Scientist: This site on the YopX protein domain-containing protein from Tissierellia mixes aromatic rings with acidic and amide side chains. How does a minibinder cover the rings while satisfying the polar groups beside them?

The target is: MGKIYAHTYISEEVDLRCQMVRFLVEESDGYKVAFPEEQFKDDDAFYNGYDLLKTDDAKKVGEDNDGFSKWETWQGELDDDKKVKLICYLSEYPIYNIIFTKNGEDIYQINDFRNLYSFSESALNKLQSAFPDLDYFIFK

The starting binder, 67 residues long, is: MEYIFENDKKTIKLSLIPNRYDPELYDAHIFIYDNENPGERPRIITLIVSEESLEELKDKLEEIAKQ

Predicted complex (target, then binder):
């Protein structure tokens, strides 16, 4: 069973949120992003980041069915240009579900827009060192 | 608190974190694992529950695990 190590919230305070977004993107060299296949066509928020992240060089790596909708997961790389664009985008628009990767490993995930999960003690330690005043919960 | 509901195809883990603002509430984190692809990360669903709605949530997750 894959581990979810810890949780915190992305801050609602603008400056801190922007710092957290920059941290997440700068720690990463890739991403996995999930979009609904067609179920929420009237709710644009689930498609935030679609044009930026579902690009010609991204590859479909999964499908998921949560009992209401089908989701497609797309994997891509973060070069310097895309990092700048993603930092700017996430500073203003939340993305429903994005996993940050480095060297093929998942390190952090934003889910449901503001839930920030760390996948290892090492990932948590780096996050906690950068943002020591947030509330962290370690899952058993 | 943690609860596990499972069948041959999926494992559902429910983890409860005390709500920061209301001690009568919990932040519920639901992790849904595909047992046919055990290395994949789970699907994650979150919601806020009371003690009463927690029992309803547990019944629903148990029912989903029977399918």
């Amino acid at each position: 069973m894959g581990k979810i190590y810890a949780h915190t919230y992305i801050s609602e305070e603008v400056d801190l949120r922007c710092q957290m977004v920059r941290f997440l993107v700068e720690e990463s060299d890739g991403y996995k992003v999930a979009f609904p296949e067609e179920q929420f066509k009237d709710d644009d928020a689930f498609y935030n980041g679609y044009d930026l992240l579902k690009t010609d060089d991204a590859k479909k790596v999964g499908e998921d069915n949560d009992g209401f909708s089908k989701w497609e997961t797309w994997q891509g790389e973060l070069d310097d240009d895309k990092k700048v664009k993603l930092i700017c985008y996430l500073s203003e628009y939340p993305i429903y579900n994005i996993i940050f990767t480095k060297n093929g490993e998942d390190i952090y995930q934003i889910n449901d827009f503001r839930n920030l999960y760390s996948f290892s003690e090492s990932a948590l330690n780096k996050l906690q060192s950068a943002f020591p005043d947030l509330d962290y919960f370690i899952f058993k | 608190m943690e609860y596990i509901f499972e069948n041959d195809k999926k494992t559902i883990k429910l983890s409860l974190i005390p709500n920061r603002y209301d001690p009568e509430l919990y932040d519920a984190h639901i992790f849904i694992y595909d047992n046919e692809n055990p290395g994949e990360r789970p699907r994650i669903i979150t919601l806020i529950v009371s003690e009463e709605s927690l029992e309803e949530l547990k019944d629903k997750l148990e029912e989903i695990a029977k399918q």

Colleague: It begins by laying strands and a loop against the site. Each variant is compared with the reference, meaning the best design so far. All structures and outcomes here are model predictions, untested by experiment.

Scientist: On binder strand 3, H29 rests against target H7 and Y117 and hydrogen-bonds to Y117. What does H29I do?

Colleague: It is expected to reduce affinity, so H29 stays. No reliable binding arrangement emerges for the variant. Isoleucine has neither a flat ring nor side-chain hydrogen bonding, and either loss could matter.

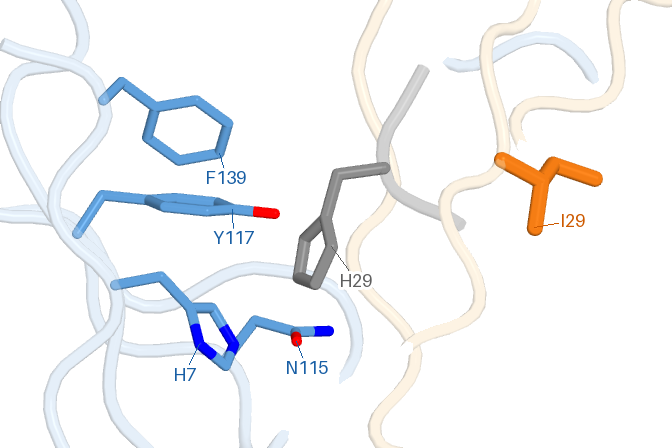
H29I is shown with the old side chain in gray, the new one in orange, and target H7, N115, Y117 and F139 in blue. Throughout, dashed lines are the polar contacts of just the one model drawn; only those that persist from model to model count as bonds in the text.

Scientist: T46, on binder strand 4, hydrogen-bonds to target D112 and N115. What about T46Y?

Colleague: Predicted affinity is about the same, and the reference stands. Tyrosine packs against those residues without the hydrogen bonds, and contacts with target M1 and G2 disappear elsewhere. Added packing may offset the lost bonds.

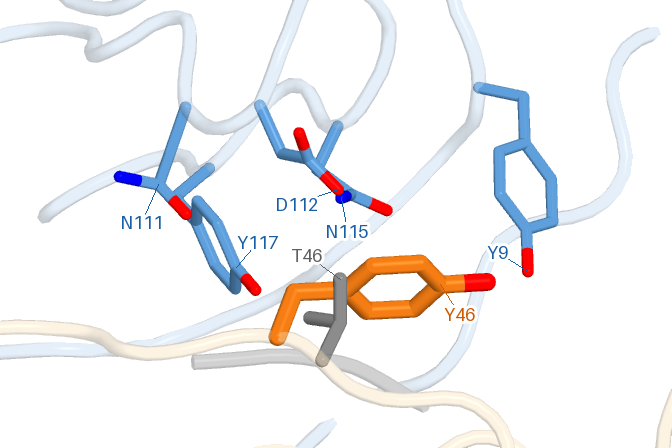
T46Y is shown near target N111, D112, N115 and Y117.

Scientist: On the same strand, I44 touches target N111 and Y117, and its backbone hydrogen-bonds to N111. How does I44F fare?

Colleague: It is computed to be unfavorable and is dropped. The variant cannot be placed on the target with confidence. Perhaps the larger ring does not fit where the backbone must approach closely.

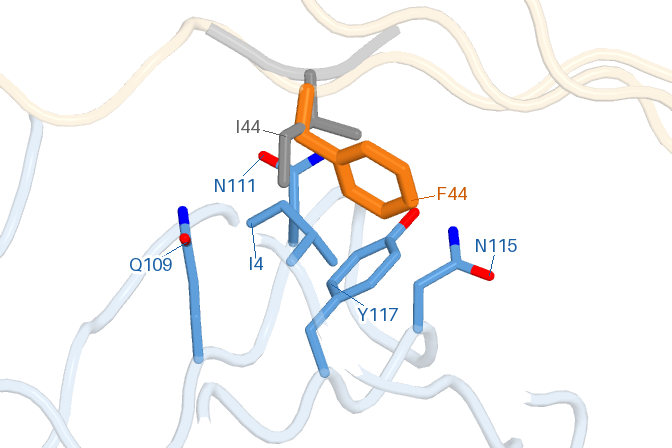
I44F is overlaid on the earlier design's pose, near target I4, N111 and Y117.

Scientist: Its neighbor R43 lies against target D64, D66 and W71, forming a salt bridge with D64. And R43Y?

Colleague: Little change in affinity is predicted, so arginine remains. Tyrosine touches both aspartates but loses W71 and the salt bridge, and contacts with target M1 and G2 also go. The contacts do not explain why these losses are tolerated.

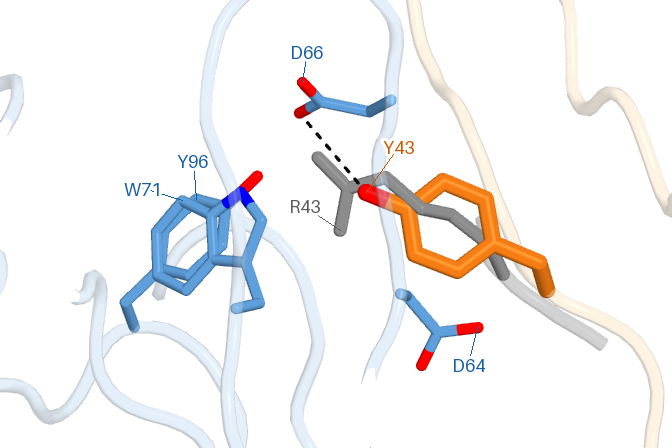
R43Y is shown beside target D64, D66 and W71.

Scientist: Back at binder T46, with its hydrogen bonds to target D112 and N115, what does T46N do?

Colleague: This variant is predicted to bind more tightly and becomes the reference. Asparagine hydrogen-bonds to target N111, N115 and Y117 while packing against D112 and N115. Its amide both donates and accepts hydrogen bonds, which probably suits this polar patch enough to outweigh contacts lost elsewhere with target M1, F139 and K140.

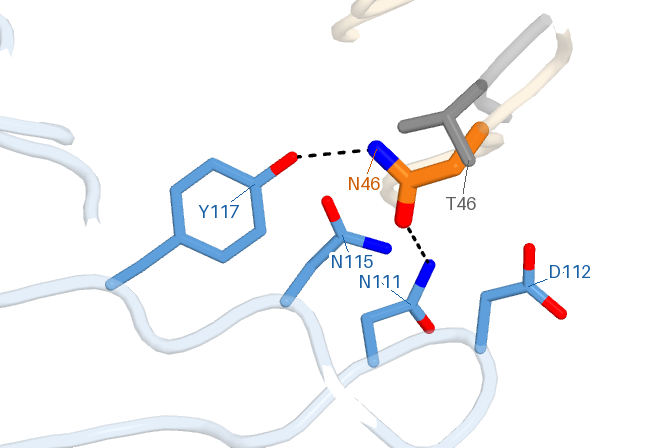
T46N is shown among target N111, D112, N115 and Y117.

Scientist: Binder loop residue R41 now contacts target G2, D106 and F119, with a salt bridge to D106. What happens with R41T?

Colleague: The substitution is expected to enhance affinity and is carried forward. Threonine hydrogen-bonds to D106 and still touches F119. A short side chain may hold these partners at less cost in lost motion than a long, flexible arginine.

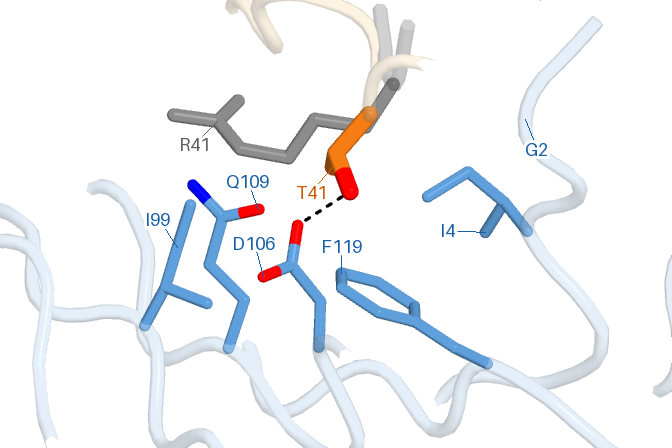
R41T is shown near target G2, D106 and F119.

Scientist: S15, on binder strand 2, sits against target F139. How about S15F?

Colleague: It is computed to be favorable and joins the reference. The partner is still F139, and binder I44 gains contact with target I4. A phenyl ring likely covers more of F139's nonpolar surface than serine can.

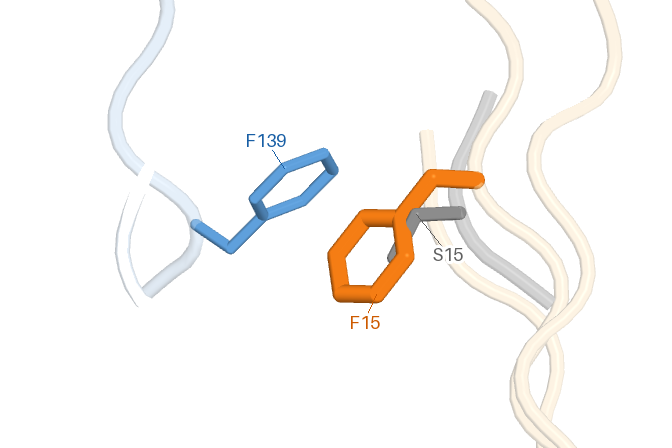
S15F is shown next to target F139.

Scientist: In this reference, binder R43 pairs with target D64 and touches D66 and W71. What does R43Y do here?

Colleague: Here the variant is predicted to bind more weakly and is set aside. Tyrosine again touches the aspartates without the salt bridge or W71, but now binder L61 and I64 also lose target F68. Since the same substitution is neutral in the starting design, its cost seems to depend on the surrounding interface.

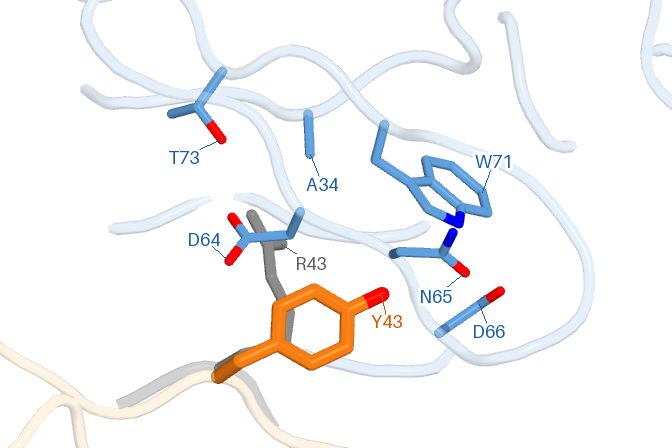
R43Y is shown with target D64, N65, D66 and W71.

Scientist: Binder loop residue E40 makes no lasting contact with the target. What comes of E40D?

Colleague: It is computed to be roughly neutral and is not adopted. Aspartate finds no stable partner either, so presumably the same charge simply stays in solvent.

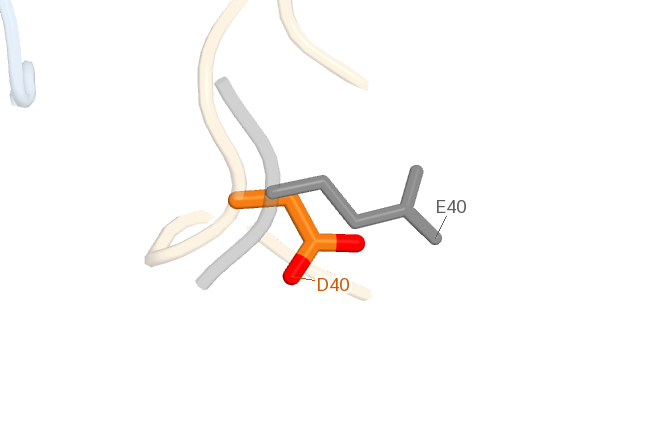
E40D is shown with no target residue close enough to draw.

Scientist: What about R43F, replacing the arginine that bridges to target D64 and leans on D66 and W71?

Colleague: That is expected to reduce affinity, so the reference holds. Phenylalanine touches D64, D66 and W71 but cannot form a salt bridge. Elsewhere, binder H29 gains packing with target Y117, while contacts with target I4 and F68 are lost. Keeping W71 covered is apparently not enough.

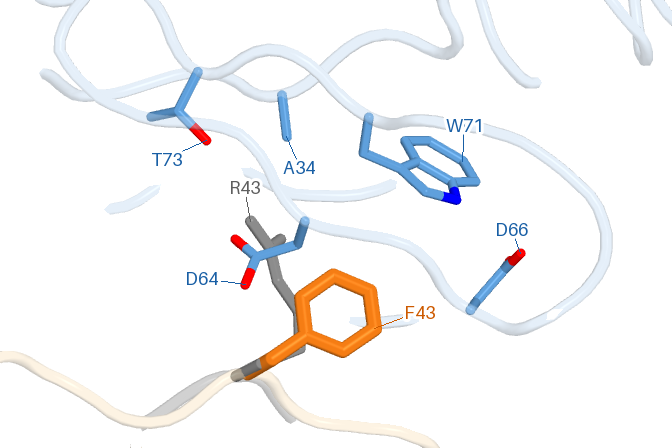
R43F is shown beside target D64, D66 and W71.

Scientist: Binder N46 hydrogen-bonds to target N111, N115 and Y117 and packs against D112 and N115. How does N46W compare?

Colleague: It is computed to be unfavorable, and asparagine stays. Tryptophan retains the packing but none of those bonds, although binder H29 gains packing with target Y117. As with tyrosine, a large ring seems unable to match the amide's polar fit.

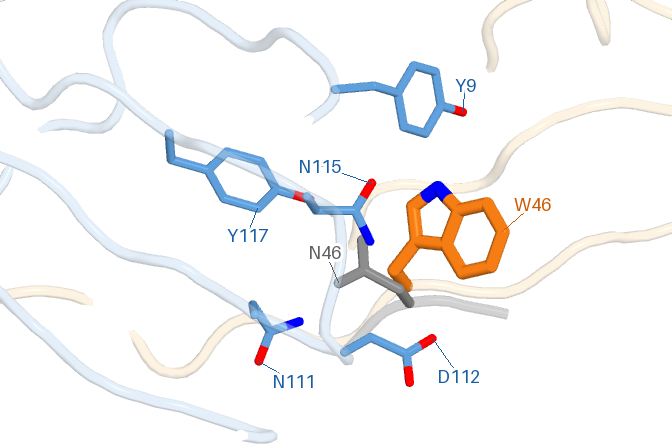
N46W is shown among target N111, D112, N115 and Y117.

Scientist: And R43T, where the binder's arginine meets target D64, D66 and W71?

Colleague: The variant is predicted to bind more weakly and is not kept. Threonine touches only D66. It is uncharged and probably too short to span the patch.

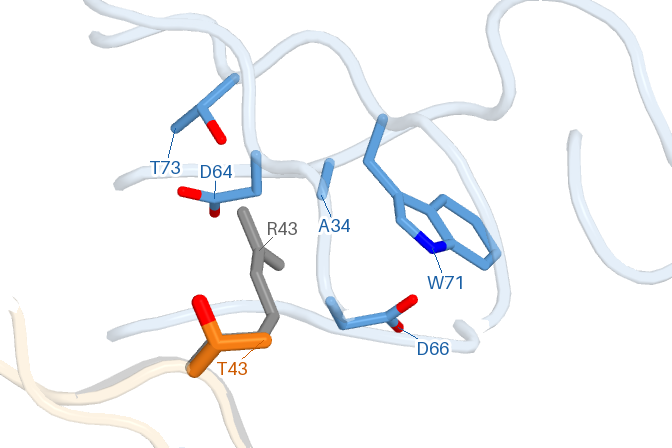
R43T is shown near target D64, D66 and W71.

Scientist: R43M puts a long, flexible side chain at that same patch. What is the result?

Colleague: It is expected to reduce affinity, leaving R43 in place. Methionine reaches target D64 and D66, but the salt bridge and W71 contact are gone. Every replacement here removes the positive charge, suggesting that charge matters in this reference.

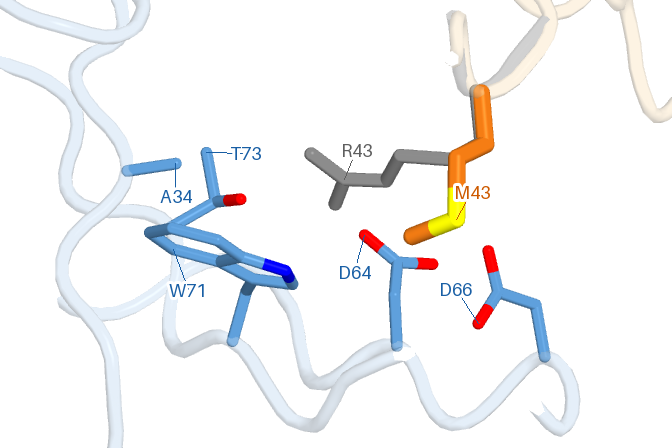
R43M is shown with target D64, D66 and W71.

Scientist: Y33, on binder strand 3, now only grazes target M1, G2 and I4. What does Y33F do?

Colleague: This variant is predicted to bind more tightly and becomes the reference. Binder F33 and F31 settle against target Y5, binder I17 regains target F139, and binder R20 meets target Y9, while contacts with target I4 are lost. Removing the hydroxyl may favor a less polar environment for the ring, though the benefit could come from the wider repacking.

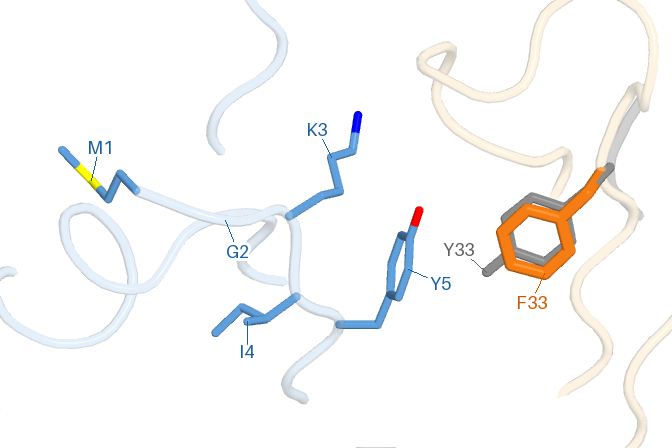
Y33F is shown near target M1, G2, I4 and Y5.

Scientist: Binder E40 now brushes target K3. How does E40D fare in this setting?

Colleague: Predicted affinity is essentially unchanged, so glutamate stays. Aspartate has no persistent target contact, suggesting that the brush with K3 contributes little.

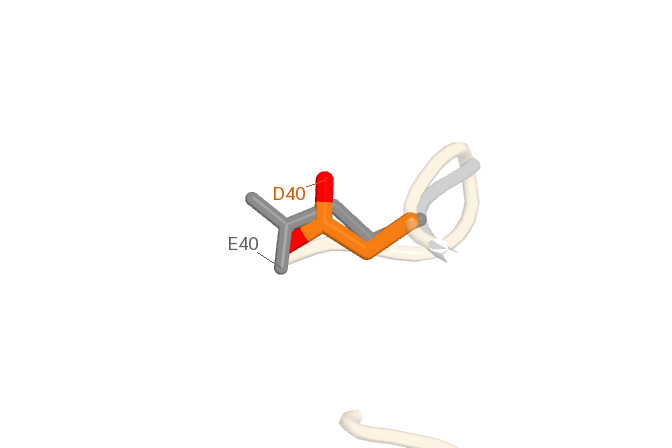
E40D is shown without target residues, none being close enough.

Scientist: L61, in the binder's helix, lies against target F68. What about L61P?

Colleague: It is computed to be unfavorable, and leucine is retained. Proline makes no sustained contact, and binder I45 and I44 lose target F68 and F119, respectively. Binder R43 gains packing with target D64, and binder R20 no longer sits near the like charge of target R114, but apparently neither compensates. Proline lacks a backbone NH and may distort the helix as well as remove packing.

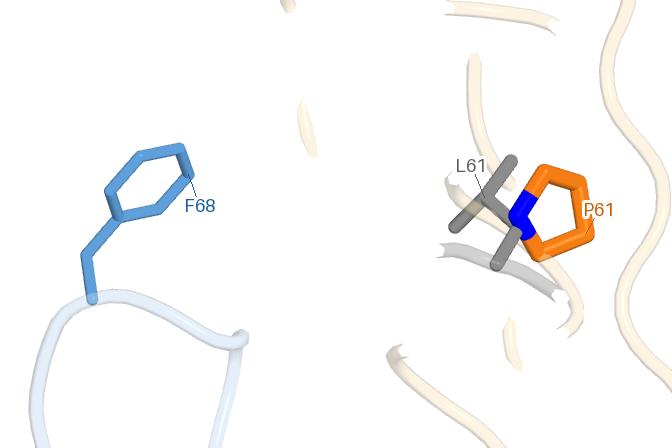
L61P is shown next to target F68.

Scientist: Which design is best overall?

Colleague: The one combining S15F, Y33F, R41T and T46N. It is predicted to bind far more tightly than the start, with a confidently modelled interface.

Its sequence is: MEYIFENDKKTIKLFLIPNRYDPELYDAHIFIFDNENPGETPRIINLIVSEESLEELKDKLEEIAKQ

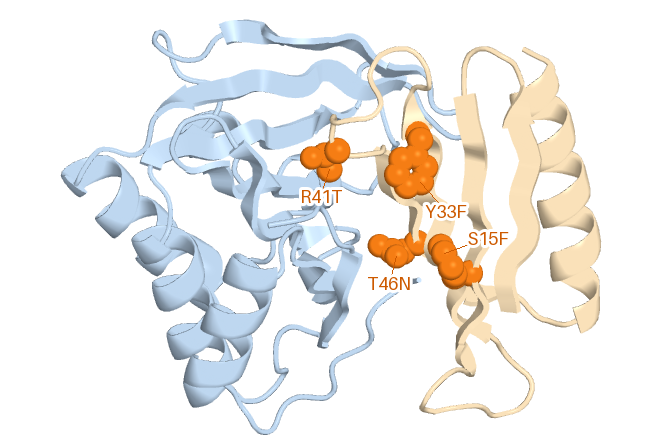
The final complex is shown with the target in pale blue, the binder in pale orange, and side chains that differ from the start as orange spheres.

Scientist: So what does this target want from a binder?

Colleague: The predictions favor nonpolar cover for its rings. Binder F15, I17 and F31 gather on target F139, and binder F31 and F33 cover target Y5. Binder I44 meets target Y117 and F119, its backbone bonding to N111. Binder I45, L47, L57, L61 and I64 surround target F68, although of these only L61 is probed by substitution.

For the polar groups, they favor compact hydrogen-bonding partners: asparagine at binder position 46 for target N111, N115 and Y117, threonine at 41 for target K3 and D106, and histidine at 29 for target Y117. Arginine is preferred at binder position 43, beside target W71 and the aspartates, with its salt bridge going to D66 in the final model.

On the binder, they argue against isoleucine at 29, phenylalanine at 44, large rings in place of N46, proline at 61 and, once the surrounding interface has improved, uncharged residues at 43. Shortening the acid at 40 offers no predicted gain.